User: Which surface of the target, a DUF1259 domain-containing protein from Bacillota, does this 66-residue minibinder cover?

Target: MKEVNFLAKEKCLCEELANILKGEAEQKKNLCKVTRERKNLKPTILGHPTSSDLVIALEFSFEPVAKKDKTLNLAELVFLQEEVNPFLEEIKKSEQILVTAIHNHWLFEEPRLIYVHLESVQNPIEFAKEVAHALKKARVK

Starting binder: GEEYLEIITFVYRHKKTGRLVILEFETYSEEGRRAGLPPIITPDNFAWLRRTNTREFEKRGYEKIN

The two are predicted to dock like this:
Amino acid sequence: MKEVNFLAKEKCLCEELANILKGEAEQKKNLCKVTRERKNLKPTILGHPTSSDLVIALEFSFEPVAKKDKTLNLAELVFLQEEVNPFLEEIKKSEQILVTAIHNHWLFEEPRLIYVHLESVQNPIEFAKEVAHALKKARVK
Amino acid sequence: GEEYLEIITFVYRHKKTGRLVILEFETYSEEGRRAGLPPIITPDNFAWLRRTNTREFEKRGYEKIN
């Protein structure tokens, strides 16, 4: 059936993207979500430990656009302070990725956590590989 | 080092509608850099952020006002 075949293609791509990013895939109709938890961080907020994905997750989403072989790619990535610049050094080699914010999300967090936001319209595999490479160079675990 | 943290903003205003958009980038202040703190965002990366975002906003009818 046409619908089943189409959904199978999208699910396969989402799982490939998750493999590249070392995360977990979740396909919702035409949106692929990839979540990679940084379980090594072990942060506190207001003095209380948290394992919330709102805090420790690298979040990615991929959605089709009208252009063939491209997607709208969004990311919200949590970093330790020392990881930000090495990540930027690699990500800036991309001609297609826009970094739109570098700021805190939480207050009274320990260690300090900085969130970097990415936006692009490009091939999703290309985006995933560029970001995964930058994360590796920044030693993000 | 927390006392040296600052937020640098890029402020864009749409030339026709007047809509304002603000981008935020957390980094160490000049005083923190002179105190020897390793940069969160280096001057070169900051210049890259400014150039790339400004280019995208200008394509969409905005101008940087700060």
């Amino acid at each position: 059936m046409k619908e089943v075949n189409f959904l199978a293609k999208e699910k396969c791509l989402c799982e490939e993207l998750a493999n590249i990013l070392k995360g977990e895939a979740e396909q919702k109709k035409n949106l692929c979500k990839v979540t990679r938890e940084r379980k090594n961080l072990k942060p506190t907020i207001l003095g209380h430990p948290t394992s919330s994905d709102l805090v420790i997750a690298l979040e990615f989403s991929f959605e089709p656009v009208a252009k063939k072989d491209k997607t709208l790619n969004l990311a919200e990535l949590v970093f330790l302070q020392e990881e930000v610049n090495p990540f930027l050094e690699e990500i800036k080699k991309s001609e297609q990725i826009l970094v739109t914010a570098i700021h805190n999300h939480w207050l009274f967090e320990e260690p300090r956590l900085i969130y970097v936001h990415l936006e692009s319209v490009q091939n999703p595999i290309e985006f995933a590989k560029e970001v995964a490479h930058a994360l590796k160079k920044a030693r993000v675990k | 080092g927390e006392e040296y943290l600052e937020i640098i903003t890029f402020v864009y205003r749409h030339k026709k509608t007047g809509r304002l958009v603000i981008l935020e980038f957390e980094t160490y202040s000049e005083e923190g850099r002179r105190a020897g703190l390793p940069p969160i965002i280096t001057p070169d990366n900051f210049a890259w952020l400014r150039r790339t975002n400004t280019r995208e906003f200008e394509k969409r009818g905005y101008e940087k006002i700060n």

Expert: It covers a helix running through Gln81 to Lys92, a strand from Leu98 to His103, and nearby Asn104 and Arg112. The binder's second strand pairs with the target's backbone at Ile102, while a loop and its second helix cover the rest. Residues numbered above 66 here are the target's, and the others the binder's. All structures and binding effects, however plausible, are computed predictions rather than measurements. Each trial is compared with the reference, the best design so far.

User: Glu26 pairs with Ile102, hydrogen-bonds to Asn104's backbone and forms a salt bridge with Arg112, while Thr52 grazes Leu98. How does Glu26Met/Thr52Ser fare?

Expert: It is predicted to fare better and becomes the reference. Met26 keeps the backbone pairing and lies against His103, Asn104 and Ile114, while Ser52 still grazes Leu98. Packing may outweigh the lost polar bonds, though neither substitution is tested alone.

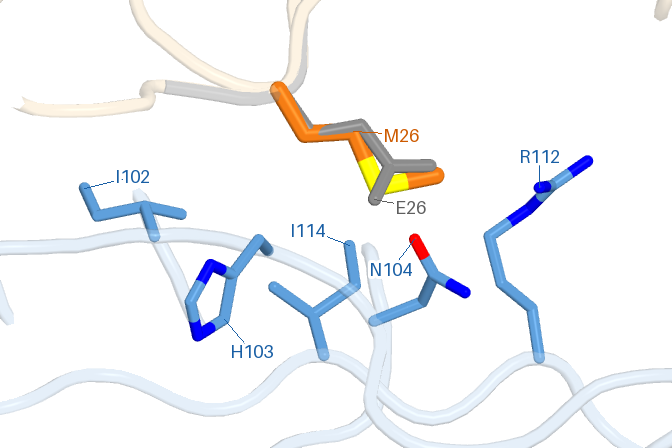
Glu26Met, old side chain gray and new orange, with target Ile102, His103, Asn104, Arg112 and Ile114 in blue. Dashes in these pictures mark polar contacts in a single prediction; only those that persist from model to model count as bonds in the text.

User: Leu23 brushes Thr100, and Tyr28 hydrogen-bonds to Gln81. Where does Leu23Asn/Tyr28Trp land?

Expert: Below the reference, as modelled. Asn23 still brushes Thr100, Trp28 finds no lasting contact, and the Glu2–Arg112 and Glu24–His103 links disappear. Asparagine's poor fit in strands may contribute.

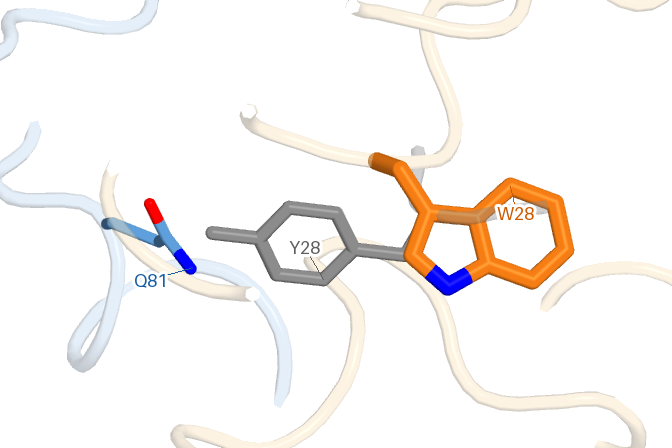
Tyr28Trp with target Gln81.

User: Pro39's backbone hydrogen-bonds to Asn85. Would Pro39Ser impair recognition?

Expert: No, predicted recognition stays steady, and the reference is kept. Ser39 loses that bond, which therefore seems dispensable.

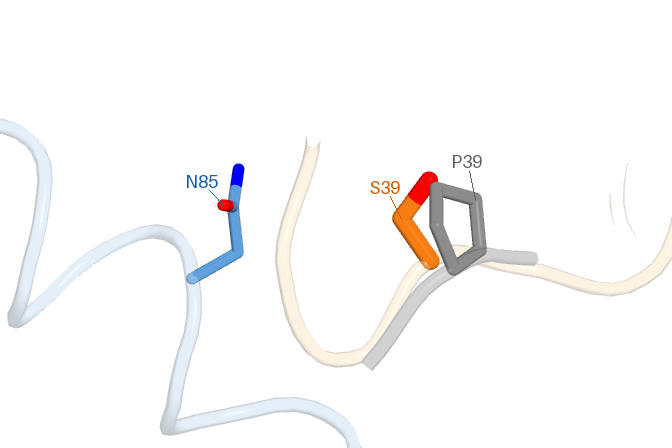
Pro39Ser with target Asn85.

User: Leu5 skims Arg112, and Glu24 pairs with Ile102 and hydrogen-bonds to His103. Does Leu5Thr/Glu24Lys help, hurt or do neither?

Expert: It is predicted to hurt. Lys24 keeps only the backbone pairing, Thr5 disengages, and Tyr28 releases Gln81. Arg112 swaps Glu2 for Glu31. Lysine may be a poorer partner for His103, but either substitution could be responsible.

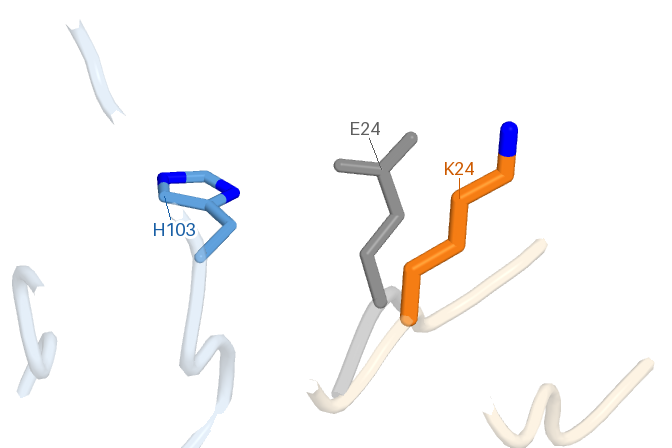
Glu24Lys with target His103.

User: Phe25 rests on Thr100, Ala101 and Ile102. How does Phe25Met compare?

Expert: It fares far worse in the prediction. Met25 loses Thr100, neighbouring Glu24 loses its bonds to Ile102 and His103, and Glu2's salt bridge goes. The broad, rigid ring probably steadies the paired strands as flexible methionine cannot.

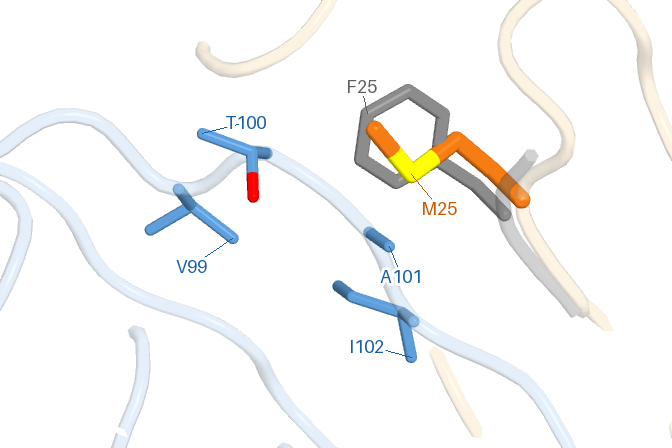
Phe25Met with target Val99 through Ile102.

User: Glu2, in a loop, forms a salt bridge with Arg112. Where does Glu2Leu land?

Expert: Its predicted standing is on par, so the reference stays. Leu2 makes no stable contact, but Glu3 takes over the bridge, probably compensating.

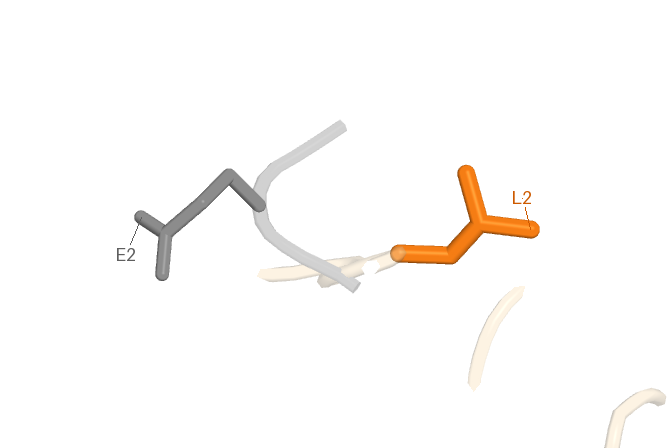
Glu2Leu, with the old binder overlaid on the new pose.

User: Glu6 has no regular target partner, while Trp48 lies against Lys92 and Val99. Is it true that Glu6Tyr/Trp48Phe would impair recognition?

Expert: True, according to the prediction. Phe48 retains Lys92 but loses Val99, and Tyr6 gains nothing. The smaller ring may be unable to span the target's helix and strand.

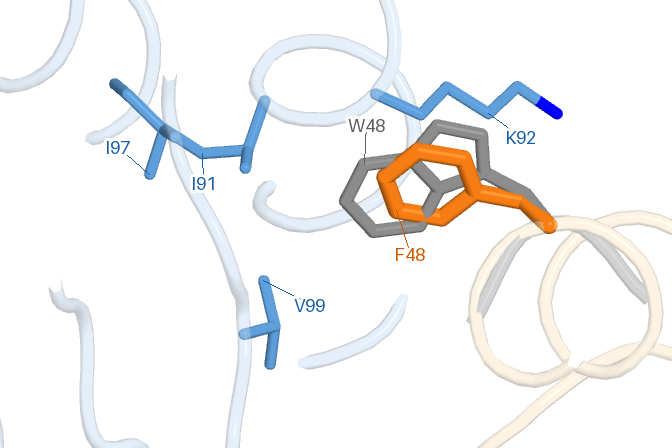
Trp48Phe with target Ile91, Lys92, Ile97 and Val99.

User: Thr42, in the loop, touches Asn85 and bonds to it through the backbone. How would you rate Thr42Ser?

Expert: It helps in the model and is carried forward. Ser42 keeps the backbone bond and adds a side-chain hydrogen bond to Asn85. Removing the methyl group may let the hydroxyl orient more favorably.

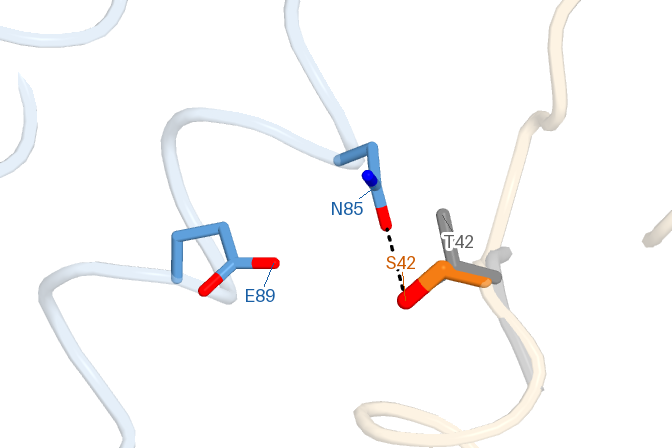
Thr42Ser with target Asn85 and Glu89.

User: Leu5 lightly meets Arg112, and Glu56 leans on Leu98. How does Leu5Asp/Glu56Ala fare?

Expert: Worse, by prediction. Asp5 gains a salt bridge to Arg112 and Ala56 still meets Leu98, but the Glu2–Arg112, Met26–Ile114 and Tyr28–Gln81 contacts vanish. The new bridge apparently just replaces another while packing suffers.

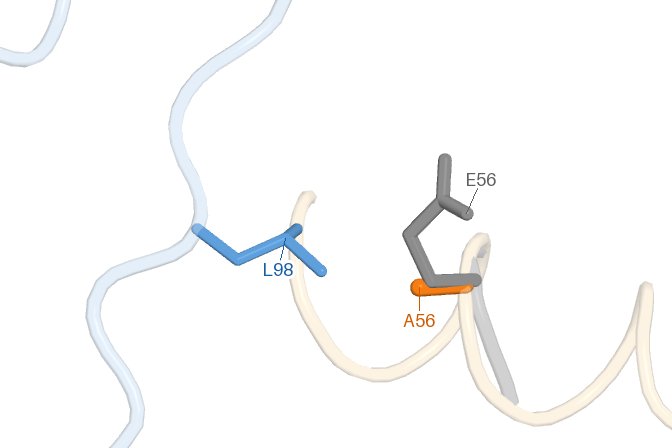
Glu56Ala with target Leu98.

User: Tyr28 bonds to Gln81, while Asn45 bonds to Asn85 and Lys92 and touches Leu88. Where does Tyr28Glu/Asn45Gln land?

Expert: On par in the model, so it is not kept. Glu28 disengages, and Gln45 holds Asn85 and Leu88 while trading Lys92 for Glu89. Gains elsewhere, including Phe25 on Val99, may offset losses such as Glu24's bond to His103.

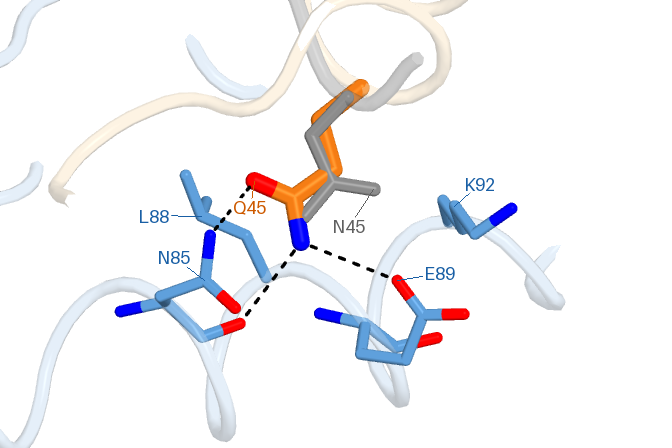
Asn45Gln with target Asn85, Leu88, Glu89 and Lys92.

User: Glu24 bonds to Ile102 and His103, while Ile40 sits against Gln81 and Val84 and bonds to Asn85's backbone. Would Glu24Val/Ile40Asn impair recognition?

Expert: Yes, predicted recognition falls sharply. Both backbone bonds survive, but Val24 loses His103 and Asn40 loses Val84. A polar amide probably suits that nonpolar spot poorly, although the two effects cannot be separated.

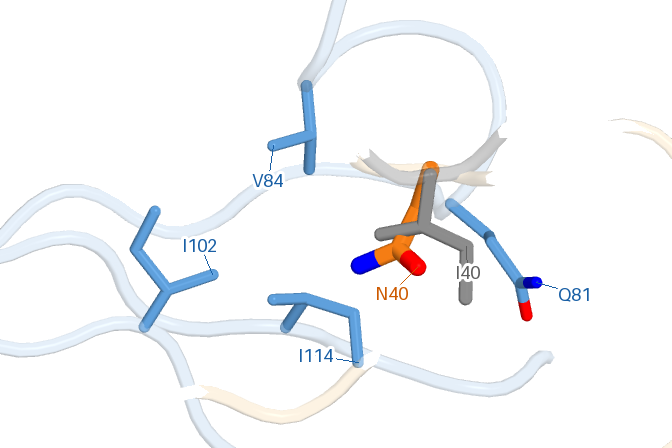
Ile40Asn with target Gln81, Val84, Ile102 and Ile114.

User: Phe25 covers Thr100 through Ile102, and Glu56 touches Leu98. Is Phe25His/Glu56Phe helpful, harmful or neutral?

Expert: Very harmful, as computed. His25 keeps only Ala101, Phe56 stays on Leu98, the loop's bonds to Asn85 rearrange, and Trp48 loses Ile91. A smaller, more polar ring at 25 is a plausible cause, though Phe56 may contribute.

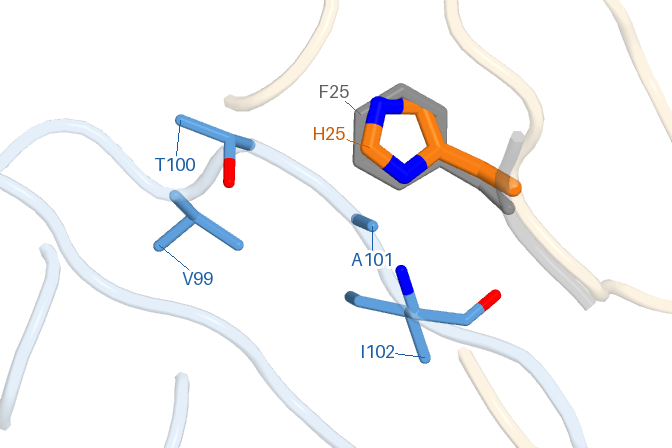
Phe25His with target Val99 through Ile102.

User: In the second helix, Phe46 has no lasting target contact and Leu49 meets Val99. How does Phe46Leu/Leu49Ile fare?

Expert: It is predicted to fare better and becomes the reference. Ile49 reaches both Leu88 and Val99, and Phe25 also gains Val99. Isoleucine's branching may fit this hydrophobic patch better, while Leu46, still without a target partner, could act indirectly.

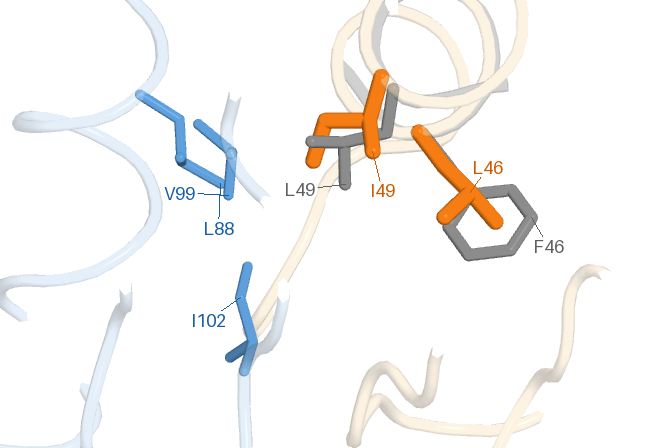
Phe46Leu/Leu49Ile with target Leu88, Val99 and Ile102.

User: Tyr28 hydrogen-bonds to Gln81, and Ser29 makes no consistent contact. Where does Tyr28Thr/Ser29Thr land?

Expert: Above the reference in the prediction, so both substitutions are kept. Neither threonine steadily engages the target, leaving the gain unexplained by contacts. The Gln81 bond appears unnecessary.

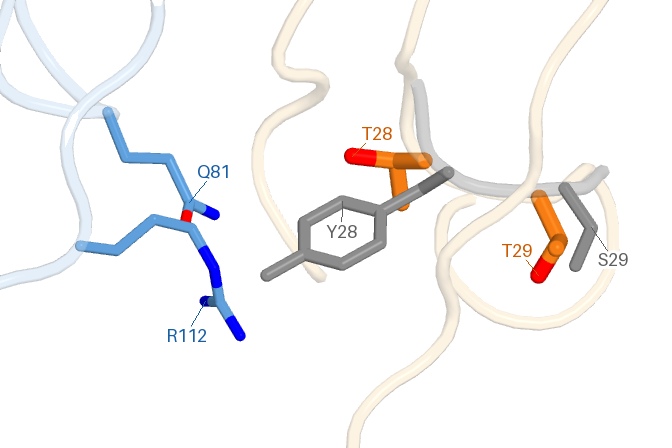
Tyr28Thr/Ser29Thr with target Gln81 and Arg112.

User: Phe25 now spans Val99 through Ile102, and Ser42 bonds to Asn85 by backbone and side chain. Would Phe25His/Ser42Ala impair recognition?

Expert: Yes, it is expected to. His25 bonds to Thr100's backbone but packs only against Ala101 and Ile102, Ala42 keeps just the backbone bond, and Met26 loses His103. The new bond seemingly cannot repay the lost packing and hydroxyl.

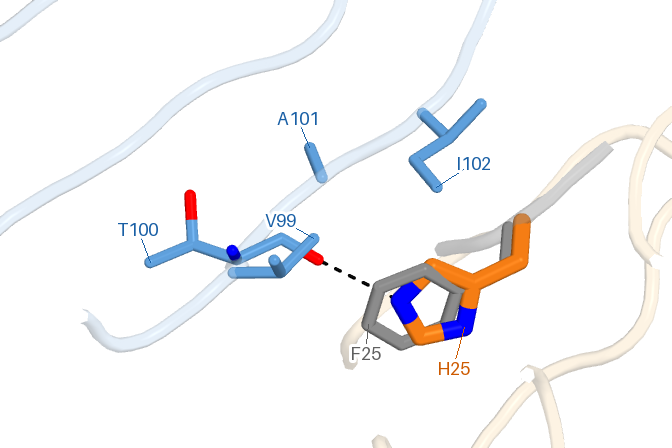
Phe25His with target Val99, Thr100, Ala101 and Ile102.

User: Asn45 bonds to Asn85, Glu89 and Lys92 and touches Leu88, while Trp48 covers Ile91, Lys92 and Val99. How would you rate Asn45Tyr/Trp48Lys?

Expert: It is predicted to hurt greatly. Tyr45 rests against Leu88, Lys92 and Val99 without the old hydrogen bonds. Lys48 bonds to Lys92's backbone and forms a salt bridge with Glu95, while Met26, Ile40 and Ser42 each lose a contact. The new interactions probably cannot replace both the polar network and tryptophan's broad surface.

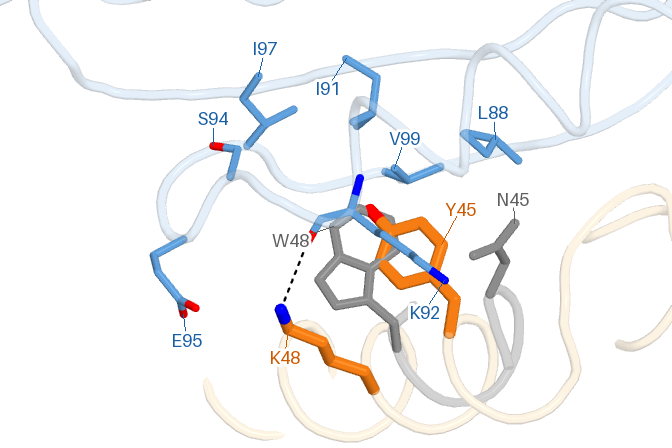
Asn45Tyr/Trp48Lys with target residues including Leu88, Ile91, Lys92, Glu95 and Val99.

User: Which design is best overall?

Expert: The one carrying Glu26Met/Tyr28Thr/Ser29Thr/Thr42Ser/Phe46Leu/Leu49Ile/Thr52Ser. It is predicted to be far better than the start, with a confidently modelled interface.

Its sequence: GEEYLEIITFVYRHKKTGRLVILEFMTTTEEGRRAGLPPIISPDNLAWIRRSNTREFEKRGYEKIN

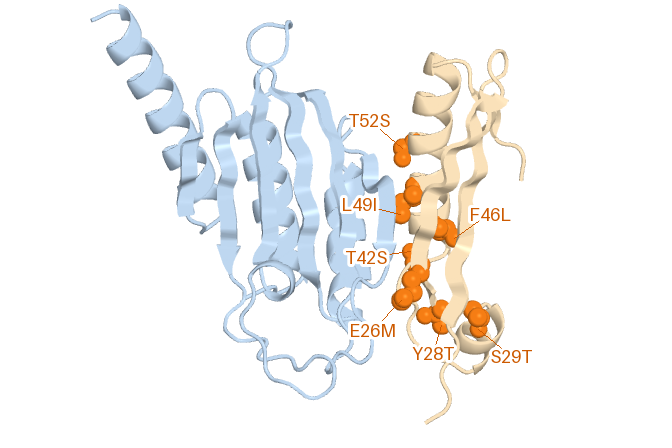
The final complex, target pale blue and binder pale orange, with side chains that differ from the start as orange spheres.

User: What does this target want from a binder?

Expert: The predictions favor a strand whose positions 24 and 26 pair with target Ile102, with phenylalanine between them and probably methionine at 26, reaching Ile114. Along the target helix, they favor nonpolar Ile40 against Val84, a small hydroxyl at 42 for Asn85, and an amide at 45. Between helix and strand, they favor Trp48 and Ile49 covering Leu88, Ile91 and Val99. Among these preferences, only Phe25 and Ser42 rest on single substitutions.

Glu2, Pro39 and Tyr28 appear replaceable. The predictions argue against replacing Phe25, shrinking Trp48, or trading hydrophobic packing for extra salt bridges and hydrogen bonds, and they suggest caution in changing Glu24.